# Designing a minibinder against a putative pre-16S rRNA nuclease

The starting design is a 71-residue minibinder. Its target is a putative pre-16S rRNA nuclease from Nitrospirales, possibly just one domain of it.

Target: MKRALGLDHGEKRIGVSVSDELGLLAHPVDTYHRRSRADDVEYVKSLVHTYDIGTIAIGLPKHMNGDLGTSAKRVTRFIDALAAKLDVTIVAWDERLTTVMATRILQETTRSRKKRTKVVDQVASVLILQSYLDSIREPNRNEVDDG

Starting design: SEVERLVARFGRIVRHFGDLGQMLADAFNAGGDSPADRAMDARIRALYAVLVRQFRQNERRFWRELRRLLQ

Predicted complex (target, then binder):
Amino acid sequence: MKRALGLDHGEKRIGVSVSDELGLLAHPVDTYHRRSRADDVEYVKSLVHTYDIGTIAIGLPKHMNGDLGTSAKRVTRFIDALAAKLDVTIVAWDERLTTVMATRILQETTRSRKKRTKVVDQVASVLILQSYLDSIREPNRNEVDDG
Amino acid sequence: SEVERLVARFGRIVRHFGDLGQMLADAFNAGGDSPADRAMDARIRALYAVLVRQFRQNERRFWRELRRLLQ
């Protein structure tokens, strides 16, 4: 069975997770610092080959009113770029966690925050992918809209 | 048996969510007091809430399946 890849596509970084071979649990893999779109797509392509990925679950944040914000537009453009280059199923997965983010004030860089940020981005991608895996294993709840 | 496999699978789930929780706890404890650290702390708390909710959903699924198998 092909595995699933979880992506938390942020402004500066992409948190990455991958399903186990049973499709039960999502595991953290990496935090990728974004470069050009072409480089970012090639990075994801390398993951697809490394882990034999058949499905990409990528977080798509919605505002509470249902409108797509700047973050959702960035993610949608990345989905289009992935779809143009990869032969995999791409699922935009609504994870309410990302809609709770307050204004990012991060203008000044601190070195210790980079280590925290990597872990947090990875766990975010894990929770996105885990939600998807749980939904396809037992669709007793449609949590996509209410998260 | 099916019961043994179900229990073993849930044991893996408990350990996995525990490990994720520890990762978040370590990340939270590594933070300082800057505005960027406060924003990250808020994100960590939000992630932890989602983690707990997902664990509770898996726990309920486990008990439902166990009850069905023991009938």

The binder's first helix lies over target Leu24 to His27 and reaches Val119, Val123 and Val126. Its second helix follows the target from Arg113 to Glu138, with charged contacts at both ends and hydrophobic ones between. All structures and binding outcomes here are computed, not measured.

Each design is compared with the reference, the best design up to that point. Substitutions always refer to the binder.

## 1. Is I44L+L47A an improvement or a regression in binding?

A large predicted regression. In the second helix, binder Ile44 rests on target Val120, and binder Leu47 covers target Val120, Ala124 and Leu127. The variant has no reliable placement. Alanine may leave this hydrophobic patch underfilled, though the reshaping at position 44 could also contribute.

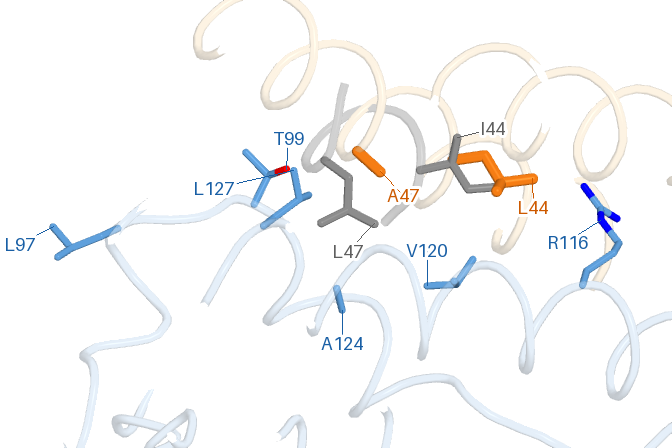
L47A and I44L near target Val120, Ala124 and Leu127, with old side chains gray, new ones orange and target residues blue. Throughout, dashed lines are the polar contacts of just the one model drawn; the description keeps to bonds found in a majority of the models.

## 2. Is L20P+I44V worth synthesizing for tighter binding?

No, it is predicted to bind far worse. Binder Leu20 and Ile44 normally meet target Val126 and Val120, respectively, but no trustworthy complex emerges. Proline may disrupt the first helix, while valine offers less hydrophobic surface than isoleucine.

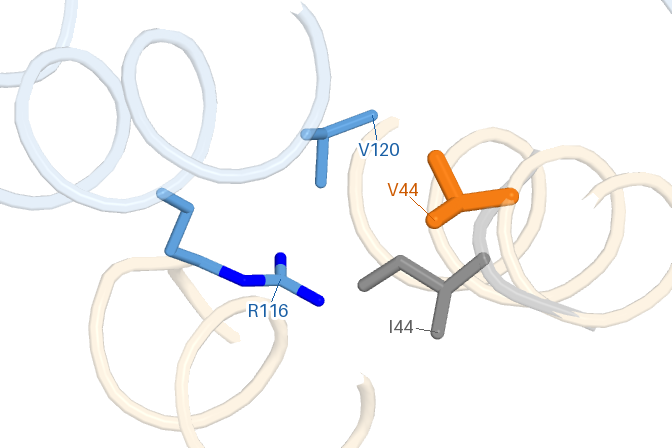
I44V, laid onto the reference pose, beside target Arg116 and Val120.

## 3. Should M40D go into affinity maturation?

It is optional, as predicted binding is about unchanged. Binder Met40, in the second helix, lies against target Arg116, Thr117 and Val120. Aspartate instead forms a salt bridge with target Arg113 as the binder moves, perhaps offsetting the lost packing. The reference stays.

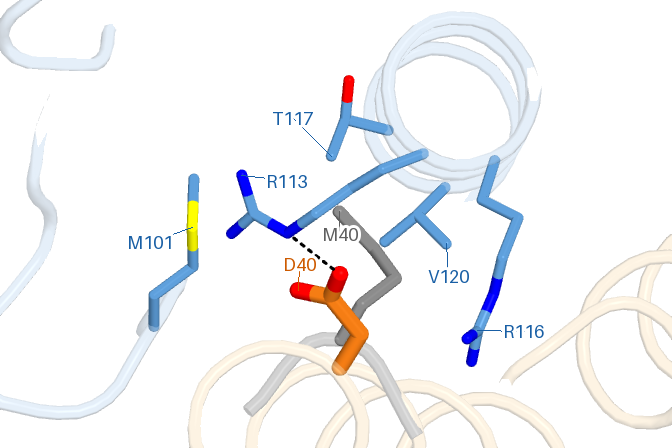
M40D among target Arg113, Arg116, Thr117 and Val120.

## 4. Would H16F+D37E be a stronger or a weaker candidate?

Much weaker, the prediction suggests. Binder His16 touches target Leu25 and His27 and hydrogen-bonds to the backbone of Ala26, which a phenylalanine side chain cannot do. Glutamate lengthens binder Asp37, the salt-bridge partner of target Arg116. Either substitution could explain why the variant finds no dependable position.

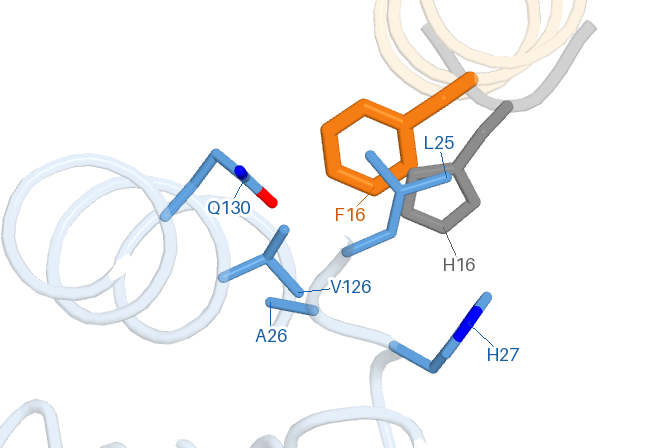
H16F beside target Leu25, Ala26 and His27.

## 5. How does D37W+R43M compare with the reference in affinity?

It falls far short in the prediction, without a credible docked arrangement. Binder Asp37 pairs with target Arg116, and binder Arg43 with target Asp8. Neutral replacements can keep neither salt bridge, but the pair does not reveal whether charge, shape or both matter.

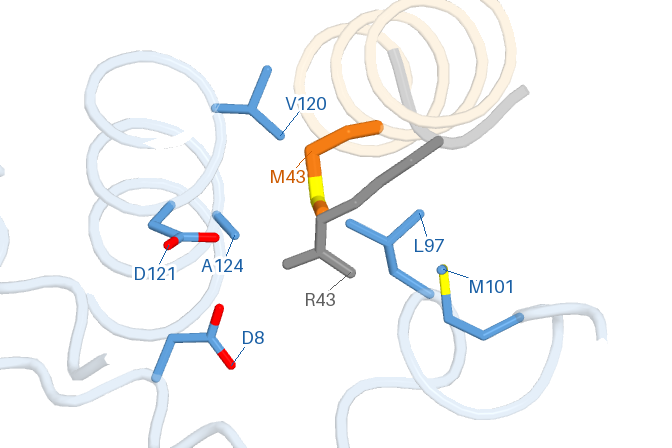
R43M, laid onto the reference pose, near target Asp8, Met101 and Val120.

## 6. Does N58H+R61Y improve or weaken binding?

It is a predicted improvement and becomes the reference. Late in the second helix, binder His58 keeps asparagine's hydrogen bond to target Asp134 and adds packing there, while losing the bond to Arg137. Binder Tyr61 rests against target Glu138, giving up arginine's salt bridge and its backbone bond to target Asp134.

Removing a positive charge near target Arg137 may help, although neither substitution is tested alone. Binder Ala27 also gains contact with target Val119.

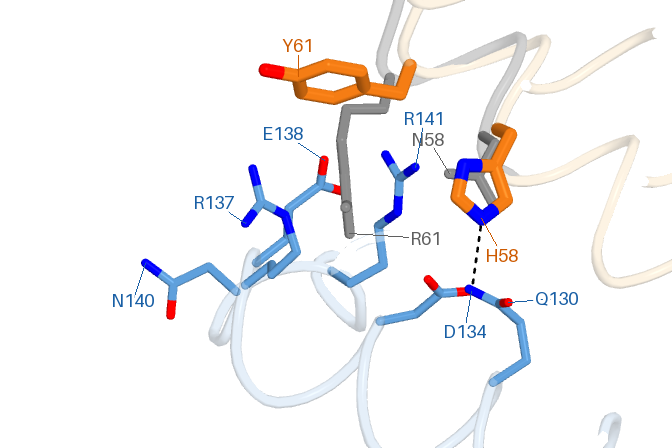
R61Y and N58H near target Asp134, Arg137 and Glu138.

## 7. Is G31M+Q54W worth making for tighter binding?

No, its predicted binding is much poorer, and its placement is uncertain. Binder Gly31 sits in a loop, grazing target Arg116, while binder Gln54 hydrogen-bonds to the backbone of target Leu127 and touches Gln130. Tryptophan may crowd that site, or the loop may need glycine's flexibility.

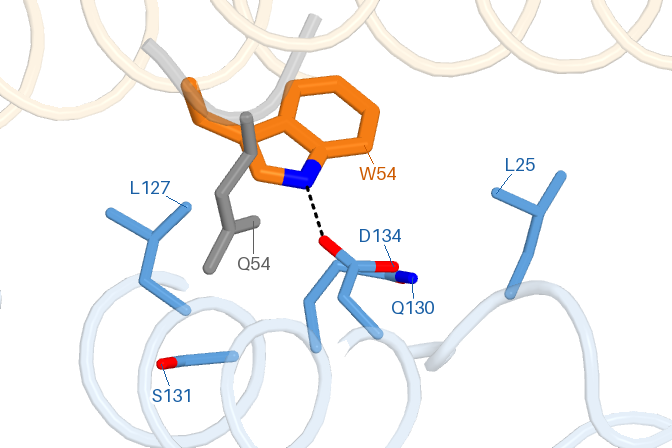
Q54W beside target Leu127, Gln130 and Ser131.

## 8. Should M40D join N58H+R61Y in affinity maturation?

No, here it is predicted to undermine binding. Binder Asp40 only brushes target Thr110, Arg116 and Thr117, and binder Ala27 loses target Val119. The Arg113 salt bridge of design 3 is absent, so apparently nothing repays the loss of methionine's packing.

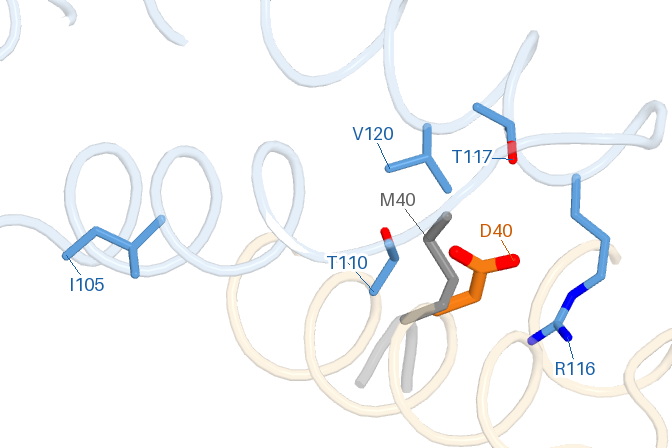
M40D near target Thr110, Arg116, Thr117 and Val120.

## 9. Would L47T make a stronger or a weaker candidate?

A far weaker one, by prediction. Binder Thr47 contacts target Val123 in place of Val120, Ala124 and Leu127. The binder repositions, losing packing between its Ile13 and target Leu24 and between its His58 and target Asp134. A hydroxyl probably suits these hydrophobic surroundings poorly.

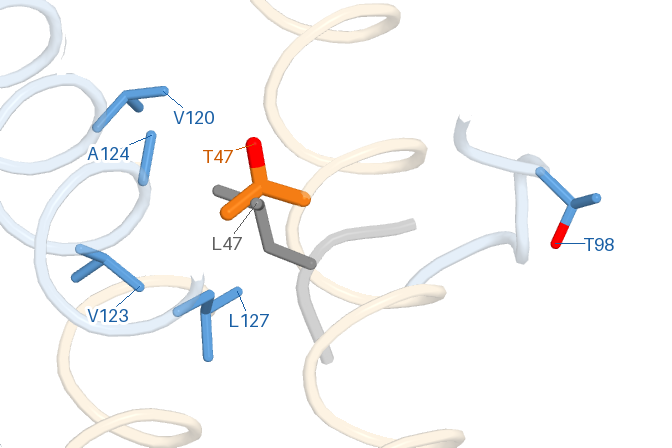
L47T among target Val120, Val123, Ala124 and Leu127.

## 10. How does the affinity of R9H+G32Y compare with the reference?

It is predicted to be far lower. Binder His9 keeps arginine's contact with target Leu24 without the nearby like charge at target Arg137, and binder Tyr32 skims target Arg113 from the loop. Binder Ile13 loses target Leu24, but these modest changes do not explain so large a drop.

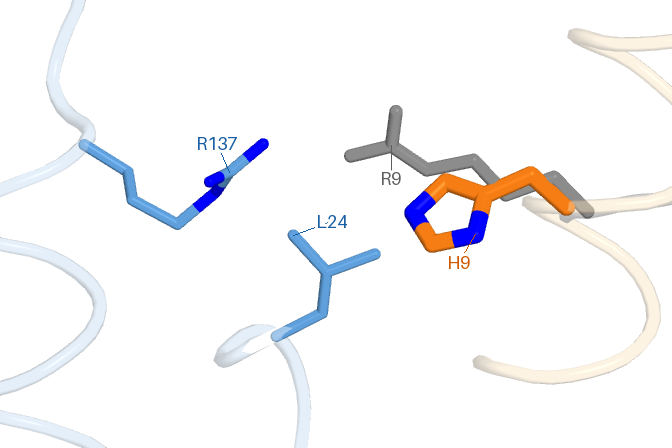
R9H near target Leu24 and Arg137.

## 11. Is I13M+L20F a step forward or back in binding?

A long step back, as modelled. In the first helix, binder Ile13 meets target Leu24 and binder Leu20 meets target Val126. Both replacements are hydrophobic, yet no convincing complex forms, suggesting that shape matters at one or both positions.

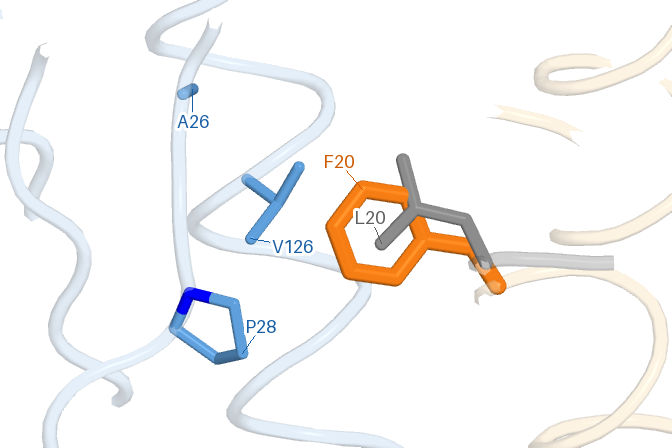
L20F near target Ala26, Pro28 and Val126.

## 12. Is L47V worth synthesizing if tighter binding is the goal?

Probably not, as predicted binding is level with the reference. Like threonine, binder Val47 moves onto target Val123, and the displaced binder loses packing with target Leu24, Gln130 and Asp134. Valine may fare better than the similarly shaped threonine because it is nonpolar, or because binder Arg53 gains a salt bridge with target Glu95. The reference keeps leucine.

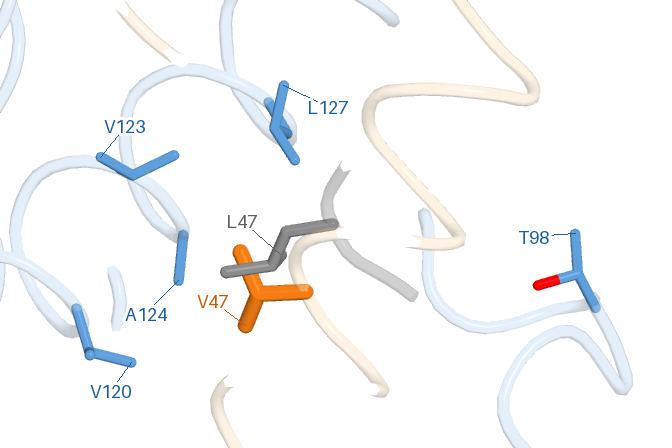
L47V among target Val120, Val123, Ala124 and Leu127.

## 13. Does L20D+R43E belong in affinity maturation?

No, it is predicted to damage binding severely, leaving no reliable pose. Aspartate puts a charge where binder Leu20 meets target Val126. Glutamate reverses the charge of binder Arg43, which now pairs with target Asp8 and Asp121. Both are plausibly unfavorable.

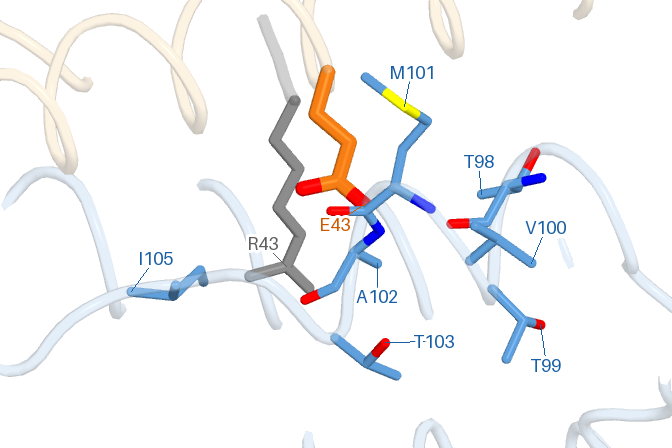
R43E, laid onto the reference pose, near target Thr99, Val100, Met101 and Thr103.

## 14. Would L20S+A42G be a stronger or a weaker binder?

Much weaker, the model suggests, with no settled position on the target. Serine removes the hydrophobic bulk that binder Leu20 presents to target Val126. Binder Ala42 has no consistent target partner, but glycine there could loosen the second helix.

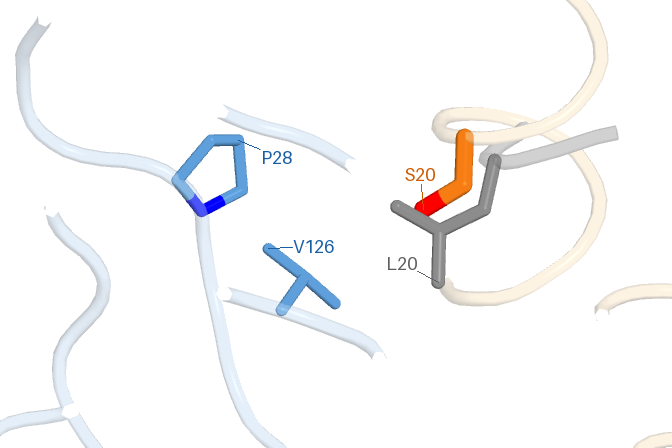
L20S near target Pro28 and Val126.

## 15. How does H16D measure up to the reference in affinity?

It falls well short, with a large predicted loss and no dependable complex. This lone substitution suggests that binder His16 matters. Aspartate lacks the ring that lies against target Leu25 and His27, and it would not normally donate a hydrogen bond to the backbone of target Ala26.

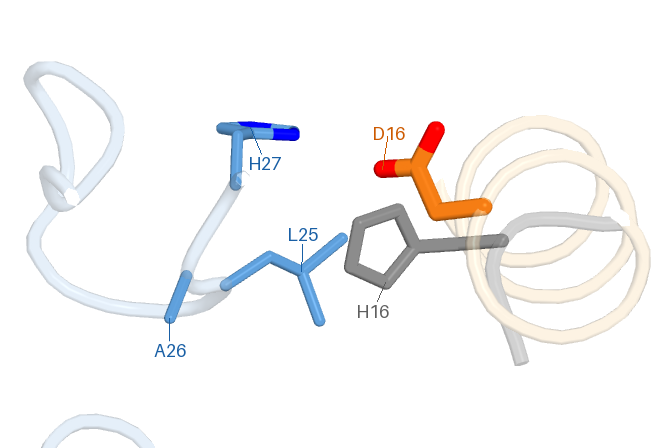
H16D beside target Leu25, Ala26 and His27.

## 16. Is R12Y+M40E an improvement or a regression?

A predicted improvement, and both substitutions are carried forward. Where binder Arg12 only grazes target Leu25, tyrosine lies against target Leu24 and Leu25 and hydrogen-bonds to Asp20 and His27. Binder Glu40, longer than aspartate, retains methionine's packing with target Arg116 and Val120 and hydrogen-bonds to Thr117.

As the binder resettles, its Asp37 gains a backbone hydrogen bond with target Arg116, while its Ala27 and Leu47 lose target Val119 and Val120, respectively. Either substitution could drive the gain.

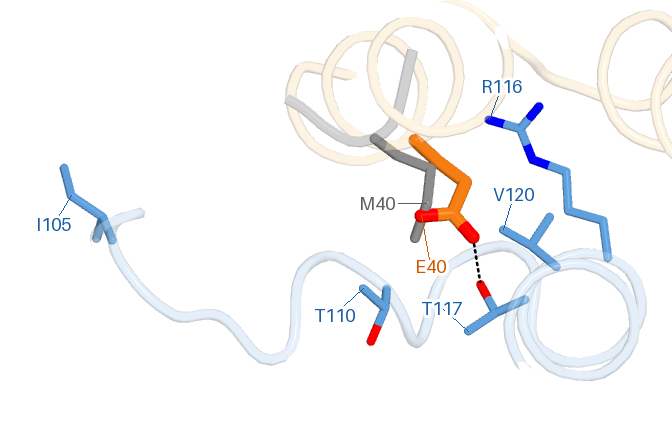
M40E near target Arg116, Thr117 and Val120.

## 17. Is Q54M worth making to tighten binding?

Probably not, since computed binding hardly changes. Binder Met54 gives up glutamine's hydrogen bond to the backbone of target Leu127 but nestles against target Leu127, Gln130 and Ser131. The added packing appears to balance the lost bond, and the reference keeps glutamine.

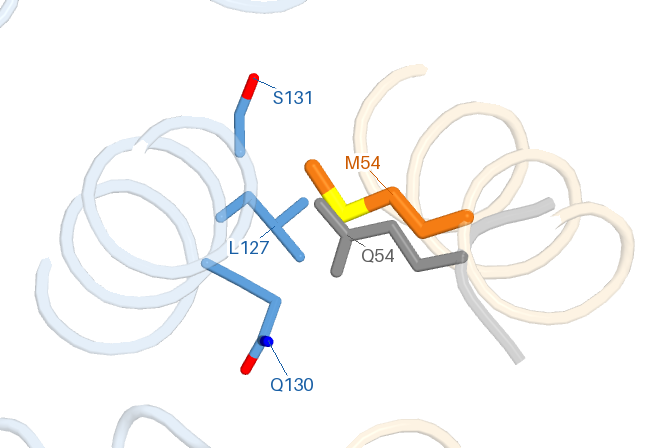
Q54M beside target Leu127, Gln130 and Ser131.

## 18. Should R43Y go into affinity maturation?

Yes, it is predicted to boost binding and becomes the reference. Binder Arg43 pairs with target Asp8 and Asp121 but also sits near the positive target Arg13. Tyrosine keeps target Val120, spreads across Val100, Thr103, Arg104 and Gln107, and hydrogen-bonds to Arg104. This broad contact apparently outweighs the salt bridges.

The binder also shifts: its Ala36 reaches target Ser112, its Ala46 reaches target Val100, and its Glu40 trades target Val120 for a hydrogen bond with Gln107.

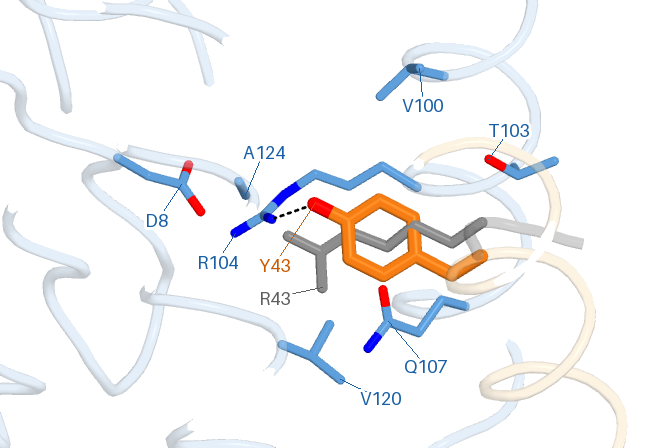
R43Y among target Val100, Thr103, Arg104, Gln107 and Val120.

## 19. Would L20K be a stronger or a weaker candidate?

Weaker, according to the prediction. Binder Lys20 still touches target Pro28 and Val126, as leucine does, but binder Ala46 loses target Val100. Lysine's hydrocarbon stem may mimic leucine while its charge fits this nonpolar spot poorly.

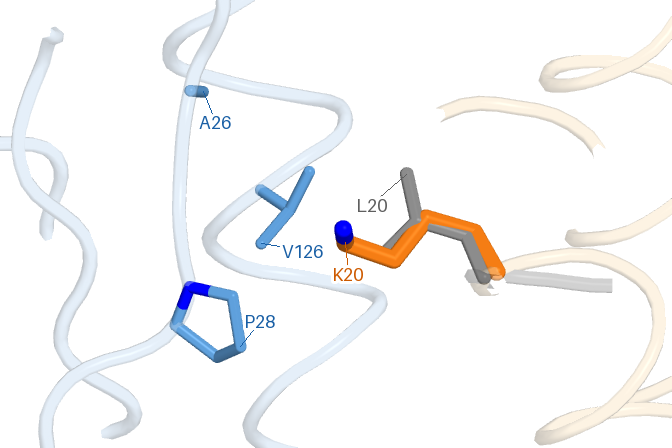
L20K near target Ala26, Pro28 and Val126.

## What does this target want from a binder?

The best overall is design 18, carrying R12Y+M40E+R43Y+N58H+R61Y. It has a confidently modelled interface and is predicted to bind far better than the starting design.

Final design: SEVERLVARFGYIVRHFGDLGQMLADAFNAGGDSPADRAEDAYIRALYAVLVRQFRQHERYFWRELRRLLQ

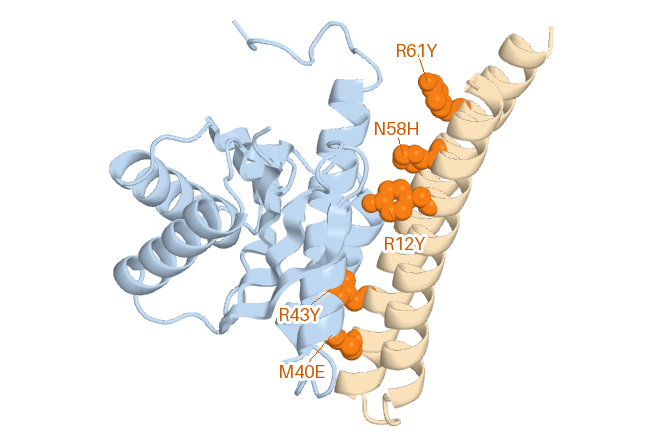
The whole final complex, with the target pale blue, the binder pale orange and side chains that differ from the start as orange spheres.

The predictions favor a hydrophobic center, with binder Leu20, Met23, Leu24, Ile44, Leu47, Val50 and Leu51 covering the target from Val119 to Leu127. Leucine is the best residue tried at binder position 20. Position 47 tolerates valine, and position 54 accepts glutamine or methionine.

Around that center, they favor rings that both pack and hydrogen-bond: binder Tyr12 and His16 at target Asp20 to His27, binder Tyr43 at target Val100 to Gln107, and binder His58 at target Asp134. Binder Asp37, Glu40 and Asp41 surround target Arg116 with acidic side chains. Tyr12, Glu40, His58 and Tyr61 enter the binder only in paired substitutions, so their individual value is uncertain, and Tyr61 is not among the final contacts.

The clearest binder substitutions to avoid are aspartate at 16, lysine at 20 and threonine at 47, while aspartate at 40 is neutral at best. Replacing the loop glycines also fares badly in the predictions, though it is only tried alongside other changes.